A protein surface that mixes charged side chains, exposed backbone and small nonpolar patches poses a problem of fit: a binder must cover the nonpolar parts without stranding polar groups away from water. The surface here belonged to a MAE-28990/MAE-18760-like HEPN domain-containing protein from Alphaproteobacteria, and the binder was a nanobody, numbered sequentially along its chain.

Target: MRHDRIPDDLKRLAFEFFYWFSRFEFALKEARYLKSTEEGAKAEVSWDLFIEMNRDGYHLTPAGQALIDAKPQRQIVGDGELAFRDVGFNAGATDLERVVRLANTVRNNLFHGGKHGSDYWDEPNRMRDLLTTAIKAIDDLAAQAGLQGDYERYY

Starting binder: EVQLVESGGGVVQPGGSLRLSCAASGFTSAIRTMYWYRQAAGIERELIASIANNGYINYVDSVKGRFTISRDNSENTMYLQMNSLRAEDTGLYYCAALLLSRLLPAPQKYWGQGTLVTVSS

Co-folded model of the target and the binder:
């Protein structure tokens, strides 16, 4: 198990990233950014709906730009093994779409082991910067979308 | 019944000014963001400015420094002060509003009918 080789500050940042990502998902559900609103349906965030409703009026922040510049990669099926590729965007992709998709890519890489597991944690300065940037980008998304009330609410 | 009504459009010479208004009525919950869009003939509708209820403002580059968006949340009215108008500012100007509420089945965006701005000599 490789978690005992992860510096304590990176463990704390990873926890804070998952925490704030979860708070953002909660706020999105409360605002009804859902794949389905039928009674009894699973309450799943619709990132497509969030992007559609909020892309106009979104202002790219320094953290959003830094996340785009960091270019977190998506795990894909390669020839004979798993691989990583840049997240691709159509020419018409908005800044909001780019930031949202890349923030989700960071989350997915942490949750699903990402690049060959241990290699992901072998670059601690990159990971420190990426997690710090992603947390701030999520804060900015919640603020600009008017979701701060639910996002920051204490229980 | 939700309604957005734009006013203040008209004909103006280059370098002139106009003030657009958008009055919102019939909303059962607070408006999160209000928008100004414009549509020139043969072109897709484009966002030009937006203002959120938390005071966050955005402009497209082509209007920065010339246009000022403002909002009166107590009356659900939005304004667009347009200065230093140019021929390319000619078009139909639409107001839009985004509502987010636990009382709505989904986020809702509402549109006005538009007000015409013509910049010509």
């Amino acid at each position: 198990m490789r978690h005992d080789r992860i510096p304590d500050d990176l463990k704390r940042l990873a926890f804070e990233f998952f925490y704030w990502f979860s708070r953002f998902e909660f706020a999105l559900k409360e605002a009804r950014y859902l794949k389905s609103t039928e009674e009894g349906a699973k309450a799943e965030v619709s990132w497509d709906l969030f992007i559609e409703m909020n892309r106009d009026g979104y202002h790219l922040t320094p953290a959003g730009q830094a996340l785009i510049d960091a270019k977190p990669q998506r795990q894909i099926v390669g020839d004979g093994e798993l691989a990583f590729r840049d997240v691709g965007f159509n020419a018409g992709a908005t800044d909001l779409e780019r930031v949202v998709r890349l923030a989700n890519t960071v989350r997915n890489n942490l949750f699903h082991g990402g690049k060959h597991g241990s290699d992901y944690w072998d670059e601690p300065n990159r990971m420190r910067d990426l997690l710090t940037t992603a947390i701030k980008a999520i804060d900015d998304l919640a603020a600009q979308a008017g979701l701060q009330g639910d996002y920051e609410r204490y229980y | 019944e939700v309604q957005l009504v734009e006013s203040g459009g008209g004909v103006v010479q280059p370098g002139g000014s106009l003030r657009l208004s958008c009055a919102a009525s019939g909303f059962t919950s607070a408006i999160r963001t209000m928008y100004w869009y414009r549509q020139a003939a043969g072109i897709e509708r484009e966002l030009i400015a937006s203002i959120a209820n938390n005071g966050y403002i955005n402009y497209v580059d082509s209007v920065k420094g010339r246009f000022t968006i403002s909002r009166d949340n107590s009356e659900n009215t939005m304004y667009l002060q347009m200065n230093s108008l140019r021929a390319e500012d000619t078009g139909l100007y639409y107001c839009a509003a985004l509502l987010l509420s636990r009382l709505l089945p989904a986020p809702q965006k509402y549109w006005g009918q538009g007000t015409l701005v013509t910049v010509s000599s």

All structures and outcomes below were computed, so they are plausible predictions that no measurement has verified. Each candidate was made from the parent sequence, the best design so far, and replaced it only if predicted to bind better. Changed residues are the binder's, and the residues they contact are the target's.

The first candidate combined Leu100Asn and Arg102Ser in CDR3. Leu100 had rested against Tyr33, while Arg102 formed salt bridges with Glu30 and Asp150 but lay near the target's Arg153. Predicted binding improved, and this became the parent sequence. Asn100 touched Ala31 and hydrogen-bonded to Tyr33, while Ser102 made backbone hydrogen bonds with target Glu30 and Arg32. A better fit at 100, or relief of charge repulsion, may have outweighed the lost salt bridges.

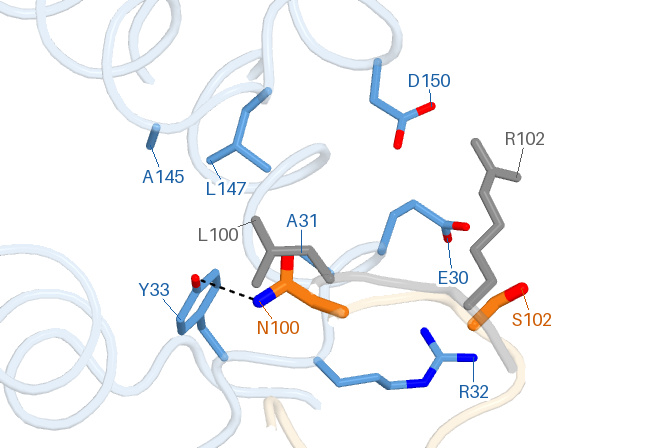
Arg102Ser and Leu100Asn, with old side chains gray, new ones orange, and target residues including Glu30, Tyr33 and Asp150 blue. Throughout, dashed lines are the polar contacts of just the one model drawn; the text counts only contacts that most of the models share.

Next came Asn100Leu and Pro107Val. Asn100 had bonded to Tyr33, and Pro107, also in CDR3, had nestled among target Arg32, Tyr33, Leu49 and Met53. The changes yielded a binder predicted to grip far less firmly. No reliable pose emerged, but since the starting binder had accommodated Leu100, suspicion fell on losing the proline.

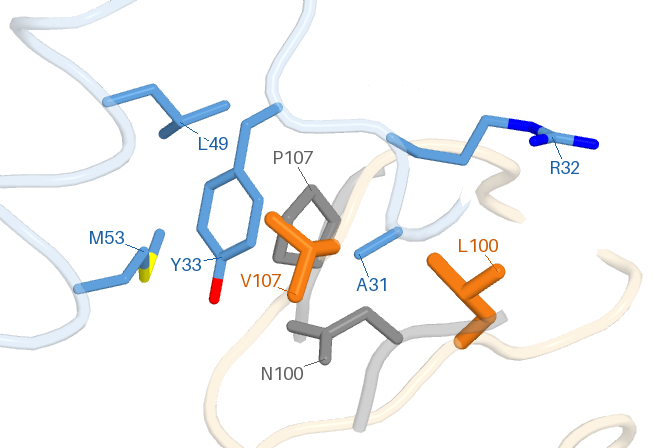
Pro107Val and Asn100Leu beside target Tyr33, Leu49 and Met53.

Arg32Asn in CDR1 was paired with Ser102Arg. The binder's Arg32 had engaged Asp150 and the Gly146 backbone, while Ser102 made only backbone bonds. The pair appeared to boost modelled binding and was carried forward. Asn32 hydrogen-bonded to the backbone of Ala145 and Gly146, and Arg102 regained its salt bridges. A short amide plausibly suited that backbone, leaving Asp150 to Arg102.

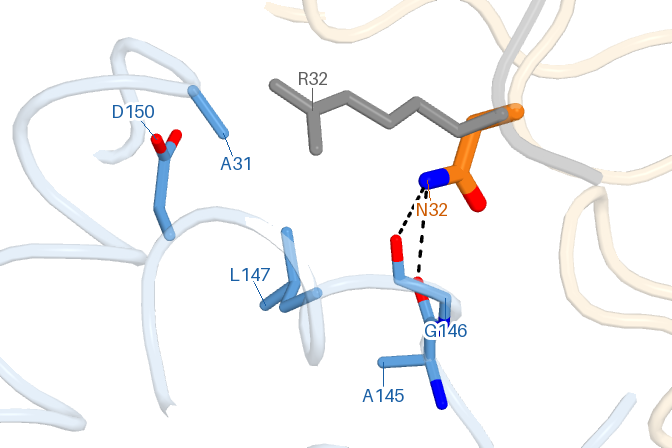
Arg32Asn beside target Ala145, Gly146 and Asp150.

Leu98Ala and Pro107Ala changed two CDR3 residues that had both leaned on Met53. With these in place, predicted binding fell sharply. Ala98 scarcely reached Met53, and Ala107 kept Tyr33 but lost Leu49 and Met53. New backbone bonds to target Arg32 apparently could not repay the lost nonpolar contact.

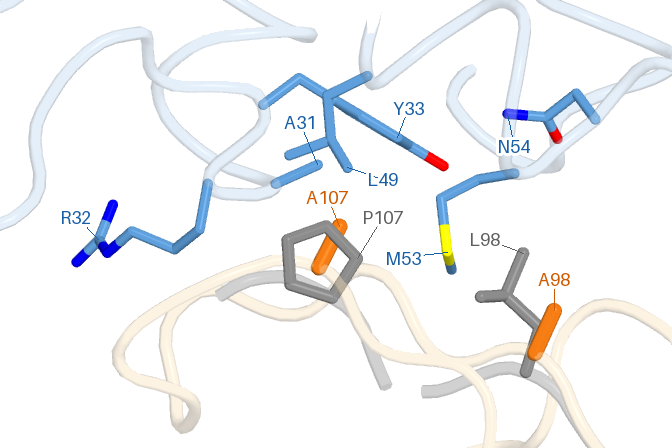
Pro107Ala and Leu98Ala beside target Tyr33, Leu49 and Met53.

Another candidate joined Asn32Arg to Asn53Gln in CDR2. Asn32 had bonded to Ala145 and Gly146, and Asn53 had grazed Gly146. Carrying both changes, the binder was expected to attach far less firmly. Its Arg32 kept only the Gly146 bond and Gln53 found no lasting partner, suggesting that longer side chains fitted this stretch poorly.

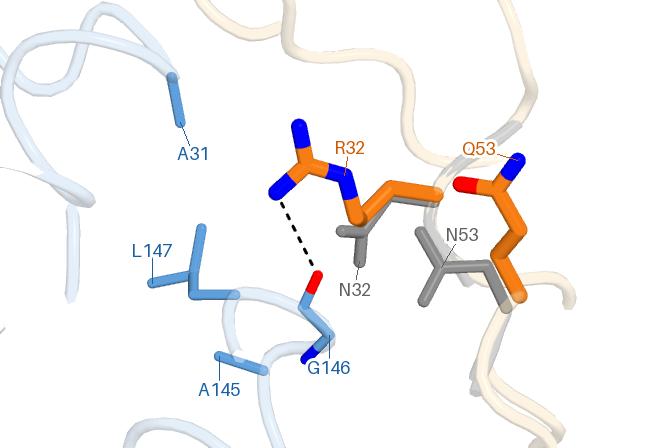
Asn32Arg and Asn53Gln beside target Ala145 and Gly146.

Asn54Leu in CDR2 came with Pro105Gln in CDR3. The binder's Asn54 had hydrogen-bonded to Gln148 and the Ala143 backbone, while Pro105 brushed target Arg32 and Thr37. This variant was predicted to bind worse. Gln105 lay against Thr37 and Leu54 against Gln148, but a leucine side chain cannot form hydrogen bonds, which was probably the cost.

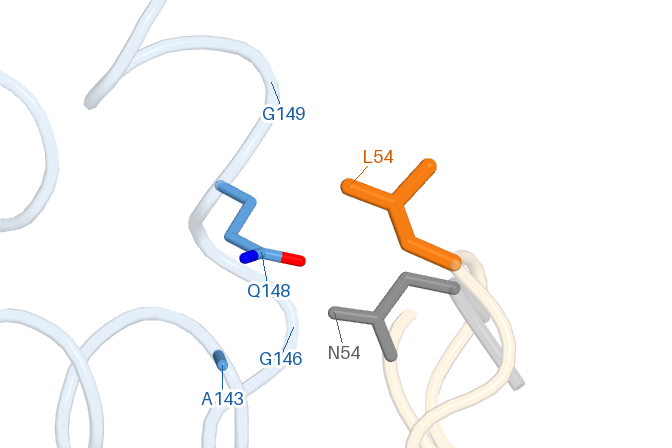
Asn54Leu beside target Ala143 and Gln148.

Asn58Leu and Pro107Tyr followed. Asn58, in CDR2, had bonded to the Gly57 backbone and touched His59, while Pro107 occupied the patch around Leu49. Predicted binding deteriorated greatly, and no dependable pose was found. Tyrosine may have been too large for the proline's place, although its effect was not isolated.

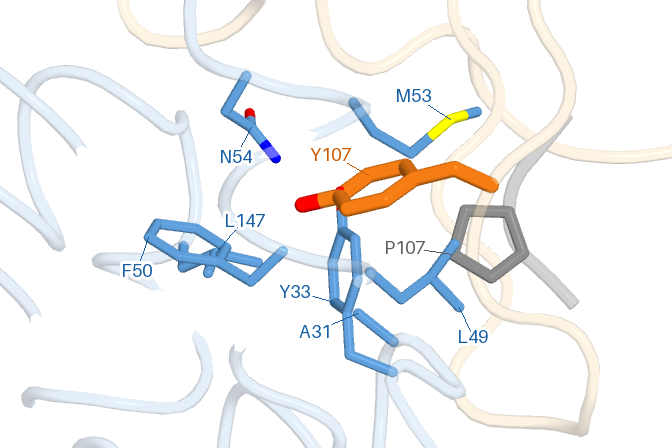
Pro107Tyr, laid onto the earlier design's pose, beside target Tyr33, Leu49 and Met53.

Leu98Trp and Asn100Asp altered the leucine on Met53 and the asparagine on Ala31 and Tyr33. They yielded a binder with a far weaker computed grip. Its placement was uncertain, so contacts offered no explanation, though a bulky indole or a negative charge near target Glu30 and Asp150 could each be costly.

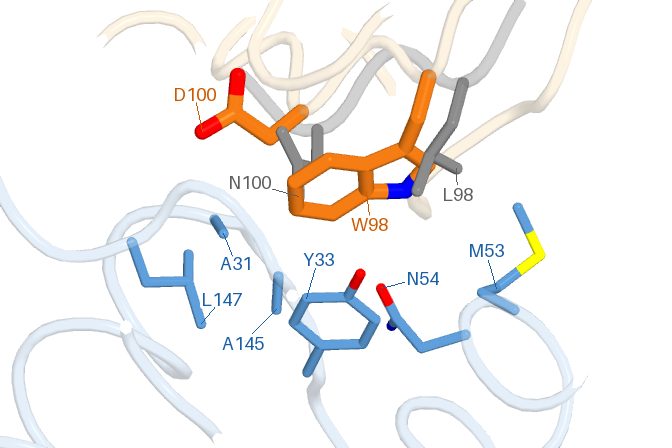
Leu98Trp and Asn100Asp beside target Ala31, Tyr33 and Met53.

Ser50Arg in CDR2 accompanied Asn100Pro. Ser50 had only skimmed Gly57, whereas Asn100 bonded to Tyr33. The pair appeared to compromise modelled binding severely. Arg50 reached Gly57 and the Gln144 backbone, Pro100 touched Ala31 and Tyr33 without a hydrogen bond, and the binder shifted. Accommodating a long side chain or a stiffer loop may have disturbed the wider fit.

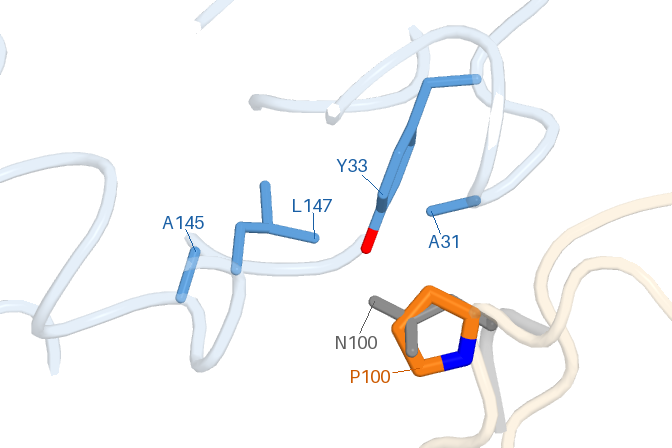
Asn100Pro beside target Ala31 and Tyr33.

Asn32Asp and Arg102Leu replaced the amide bonded to Ala145 and Gly146 and the cation paired with Glu30 and Asp150. With both in place, predicted binding fell steeply, leaving no trustworthy pose. Since serine had been tolerated at 102, lost salt bridges alone seemed an insufficient reason. An acid or a nonpolar group near target carboxylates may have added a penalty.

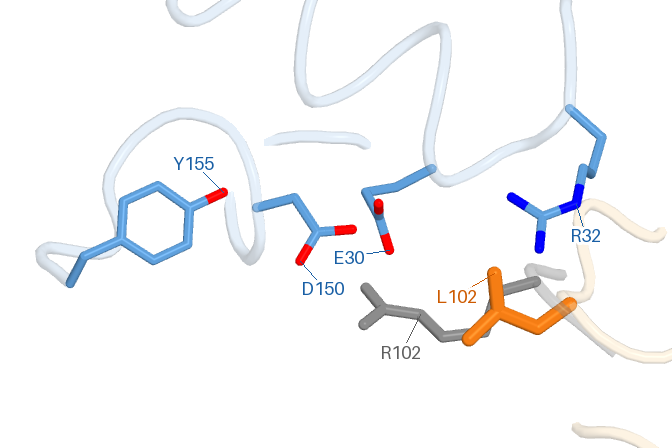
Arg102Leu beside target Glu30 and Asp150.

Asn32Arg was then combined with Asn58Tyr. Both asparagines had bonded to target backbone, the first at Ala145 and Gly146, the second at Gly57. The resulting binder was expected to attach less firmly. Its Arg32 bonded to target Asn54 and Ala145, while its Tyr58 merely rested on Gly57. Losing the bonds to both glycines was a possible cause.

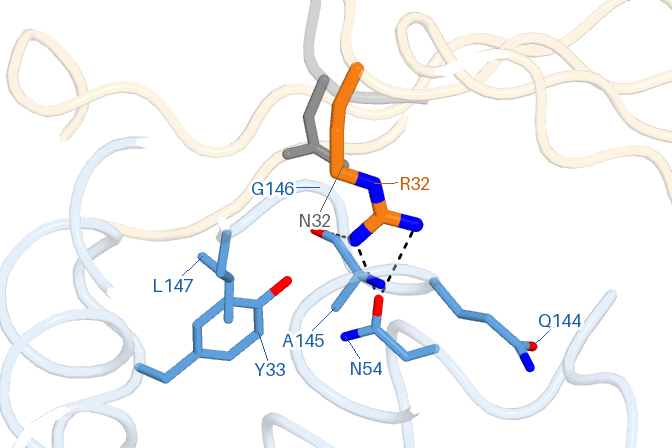
Asn32Arg beside target Asn54, Ala145 and Gly146.

Asn58Lys and Asn100Ser changed the residues bonded to Gly57 and Tyr33, respectively. This variant was predicted to bind about as well as the parent sequence, which stayed in place. Lys58 bonded to the backbone of target Asp56 and Tyr58, and Ser100 still touched Ala31 and Tyr33. Those gains at 58 perhaps offset the hydrogen bonds lost at binder positions 100 and 32.

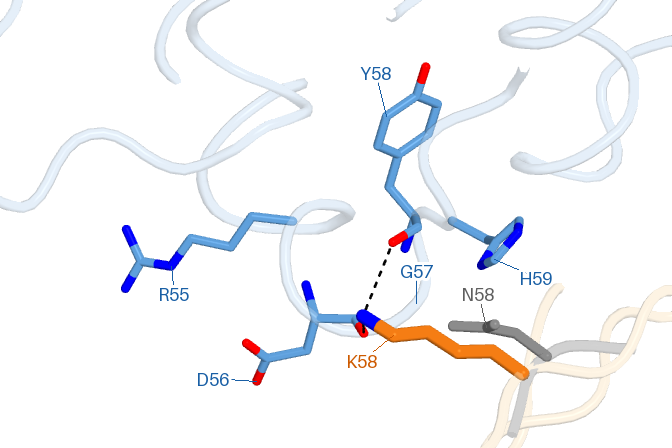
Asn58Lys beside target Asp56, Gly57, Tyr58 and His59.

Thr33Val in CDR1 was paired with Asn100Ala. Thr33 had lacked a steady partner, while Asn100 contacted Ala31 and Tyr33. Predicted binding improved, and both changes entered the parent sequence. Val33 met Ala145 and Ala100 stayed against Tyr33, while the binder's Asn53 and Asn58 gained hydrogen bonds to Gly146 and Gln144, respectively. Closer seating along this stretch may have outweighed the lost bonds to Tyr33 and Ala145.

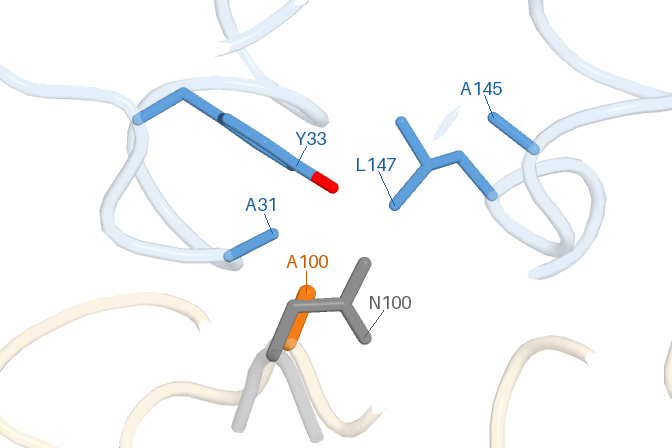
Asn100Ala beside target Ala31 and Tyr33.

Tyr35Leu in CDR1 came with Leu104Ala in CDR3. Tyr35 had lightly touched Met53 and Gly57, and Leu104 had grazed target Arg32. The changes yielded a binder predicted to grip about as firmly, and were not kept. Both replacements also made only glancing contact, suggesting that these positions contributed little.

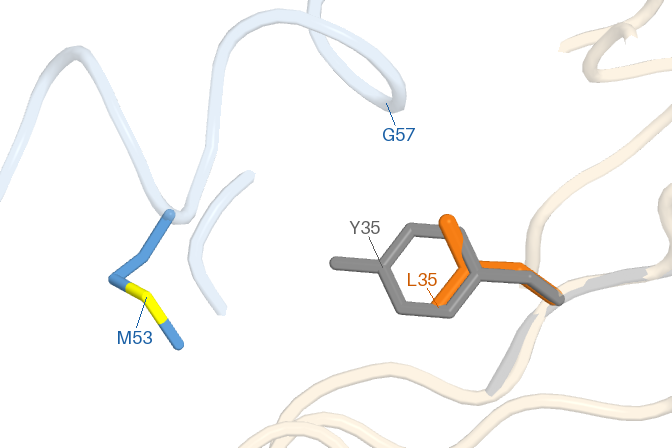
Tyr35Leu beside target Met53 and Gly57.

Ser50Ala and Tyr56Val both lay in CDR2. Ser50 had skimmed Gly57, while Tyr56 covered Ala143 and hydrogen-bonded to Gln144. The pair appeared roughly neutral for modelled binding and was set aside. Ala50 remained at the margin and Val56 still touched Gln144, so the tyrosine's hydrogen bond seemed dispensable.

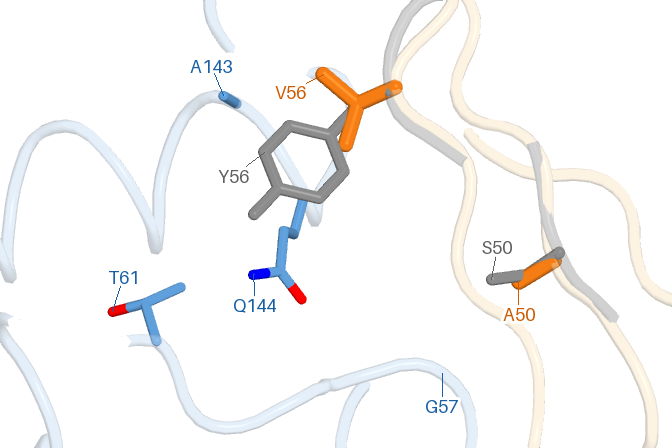
Tyr56Val and Ser50Ala beside target Gly57, Ala143 and Gln144.

Tyr56His and Ala100Tyr changed the ring over Ala143 and Gln144 and the methyl group against Tyr33. With these in place, predicted binding fell markedly. His56 kept only contact with Gln144. Tyr100 left Tyr33 for Glu30, Ala31, Leu147 and Asp150, and the binder's Arg102 lost its backbone bond to Glu30. Because valine had been tolerated at 56, crowding by Tyr100 was the likelier cause.

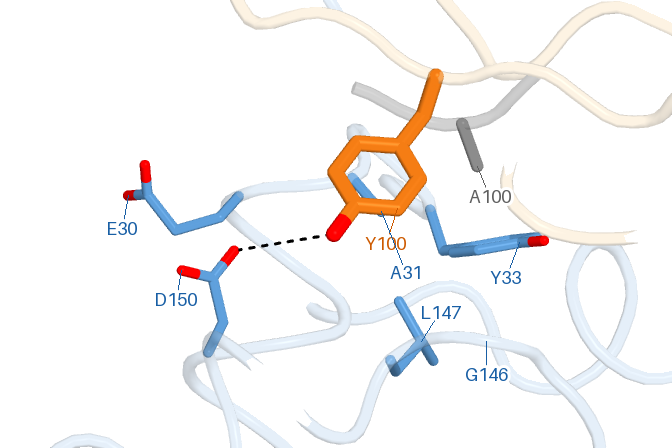
Ala100Tyr beside target Glu30, Tyr33, Leu147 and Asp150.

The best design therefore differed from the start by Arg32Asn, Thr33Val and Leu100Ala. It was predicted to bind far better, with a confidently modelled interface.

Final binder: EVQLVESGGGVVQPGGSLRLSCAASGFTSAINVMYWYRQAAGIERELIASIANNGYINYVDSVKGRFTISRDNSENTMYLQMNSLRAEDTGLYYCAALLASRLLPAPQKYWGQGTLVTVSS

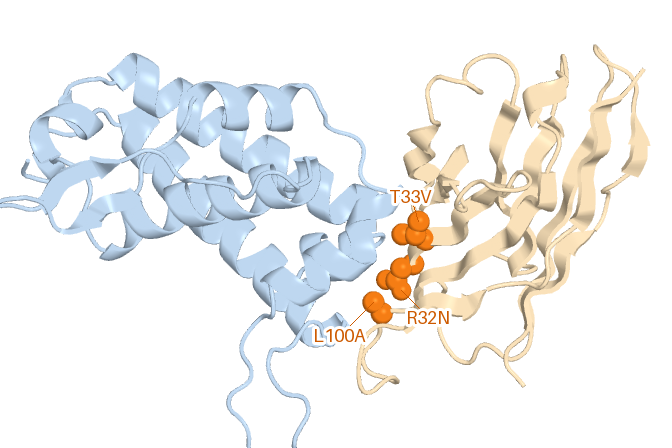
The final complex, with the target pale blue, the binder pale orange and side chains differing from the start as orange spheres.

For this target, the predictions favored a compact nonpolar CDR3 surface, with Pro107 among Tyr33, Leu49 and Met53, Leu98 on Met53, and a small, uncharged residue such as alanine at 100. Beside it, they favored valine at binder position 33 and asparagines at 32, 53, 54 and 58 to bond with exposed target backbone, although lysine also served at 58. Tyr37 and Lys109, never varied, met the target's Asp56, and Arg102 paired with Glu30 and Asp150, though serine was tolerated there. Positions 35, 50, 56 and 104 accepted smaller side chains.

The predictions disfavored replacing Pro107, resizing Leu98, or placing bulk, an acid or proline at 100. Arginine at 32 or 50, aspartate at 32, glutamine at 53, tyrosine at 58 and leucine at 54, 58 or 102 also accompanied weaker predicted binding. Because every candidate carried two changes, each of these preferences remained an inference.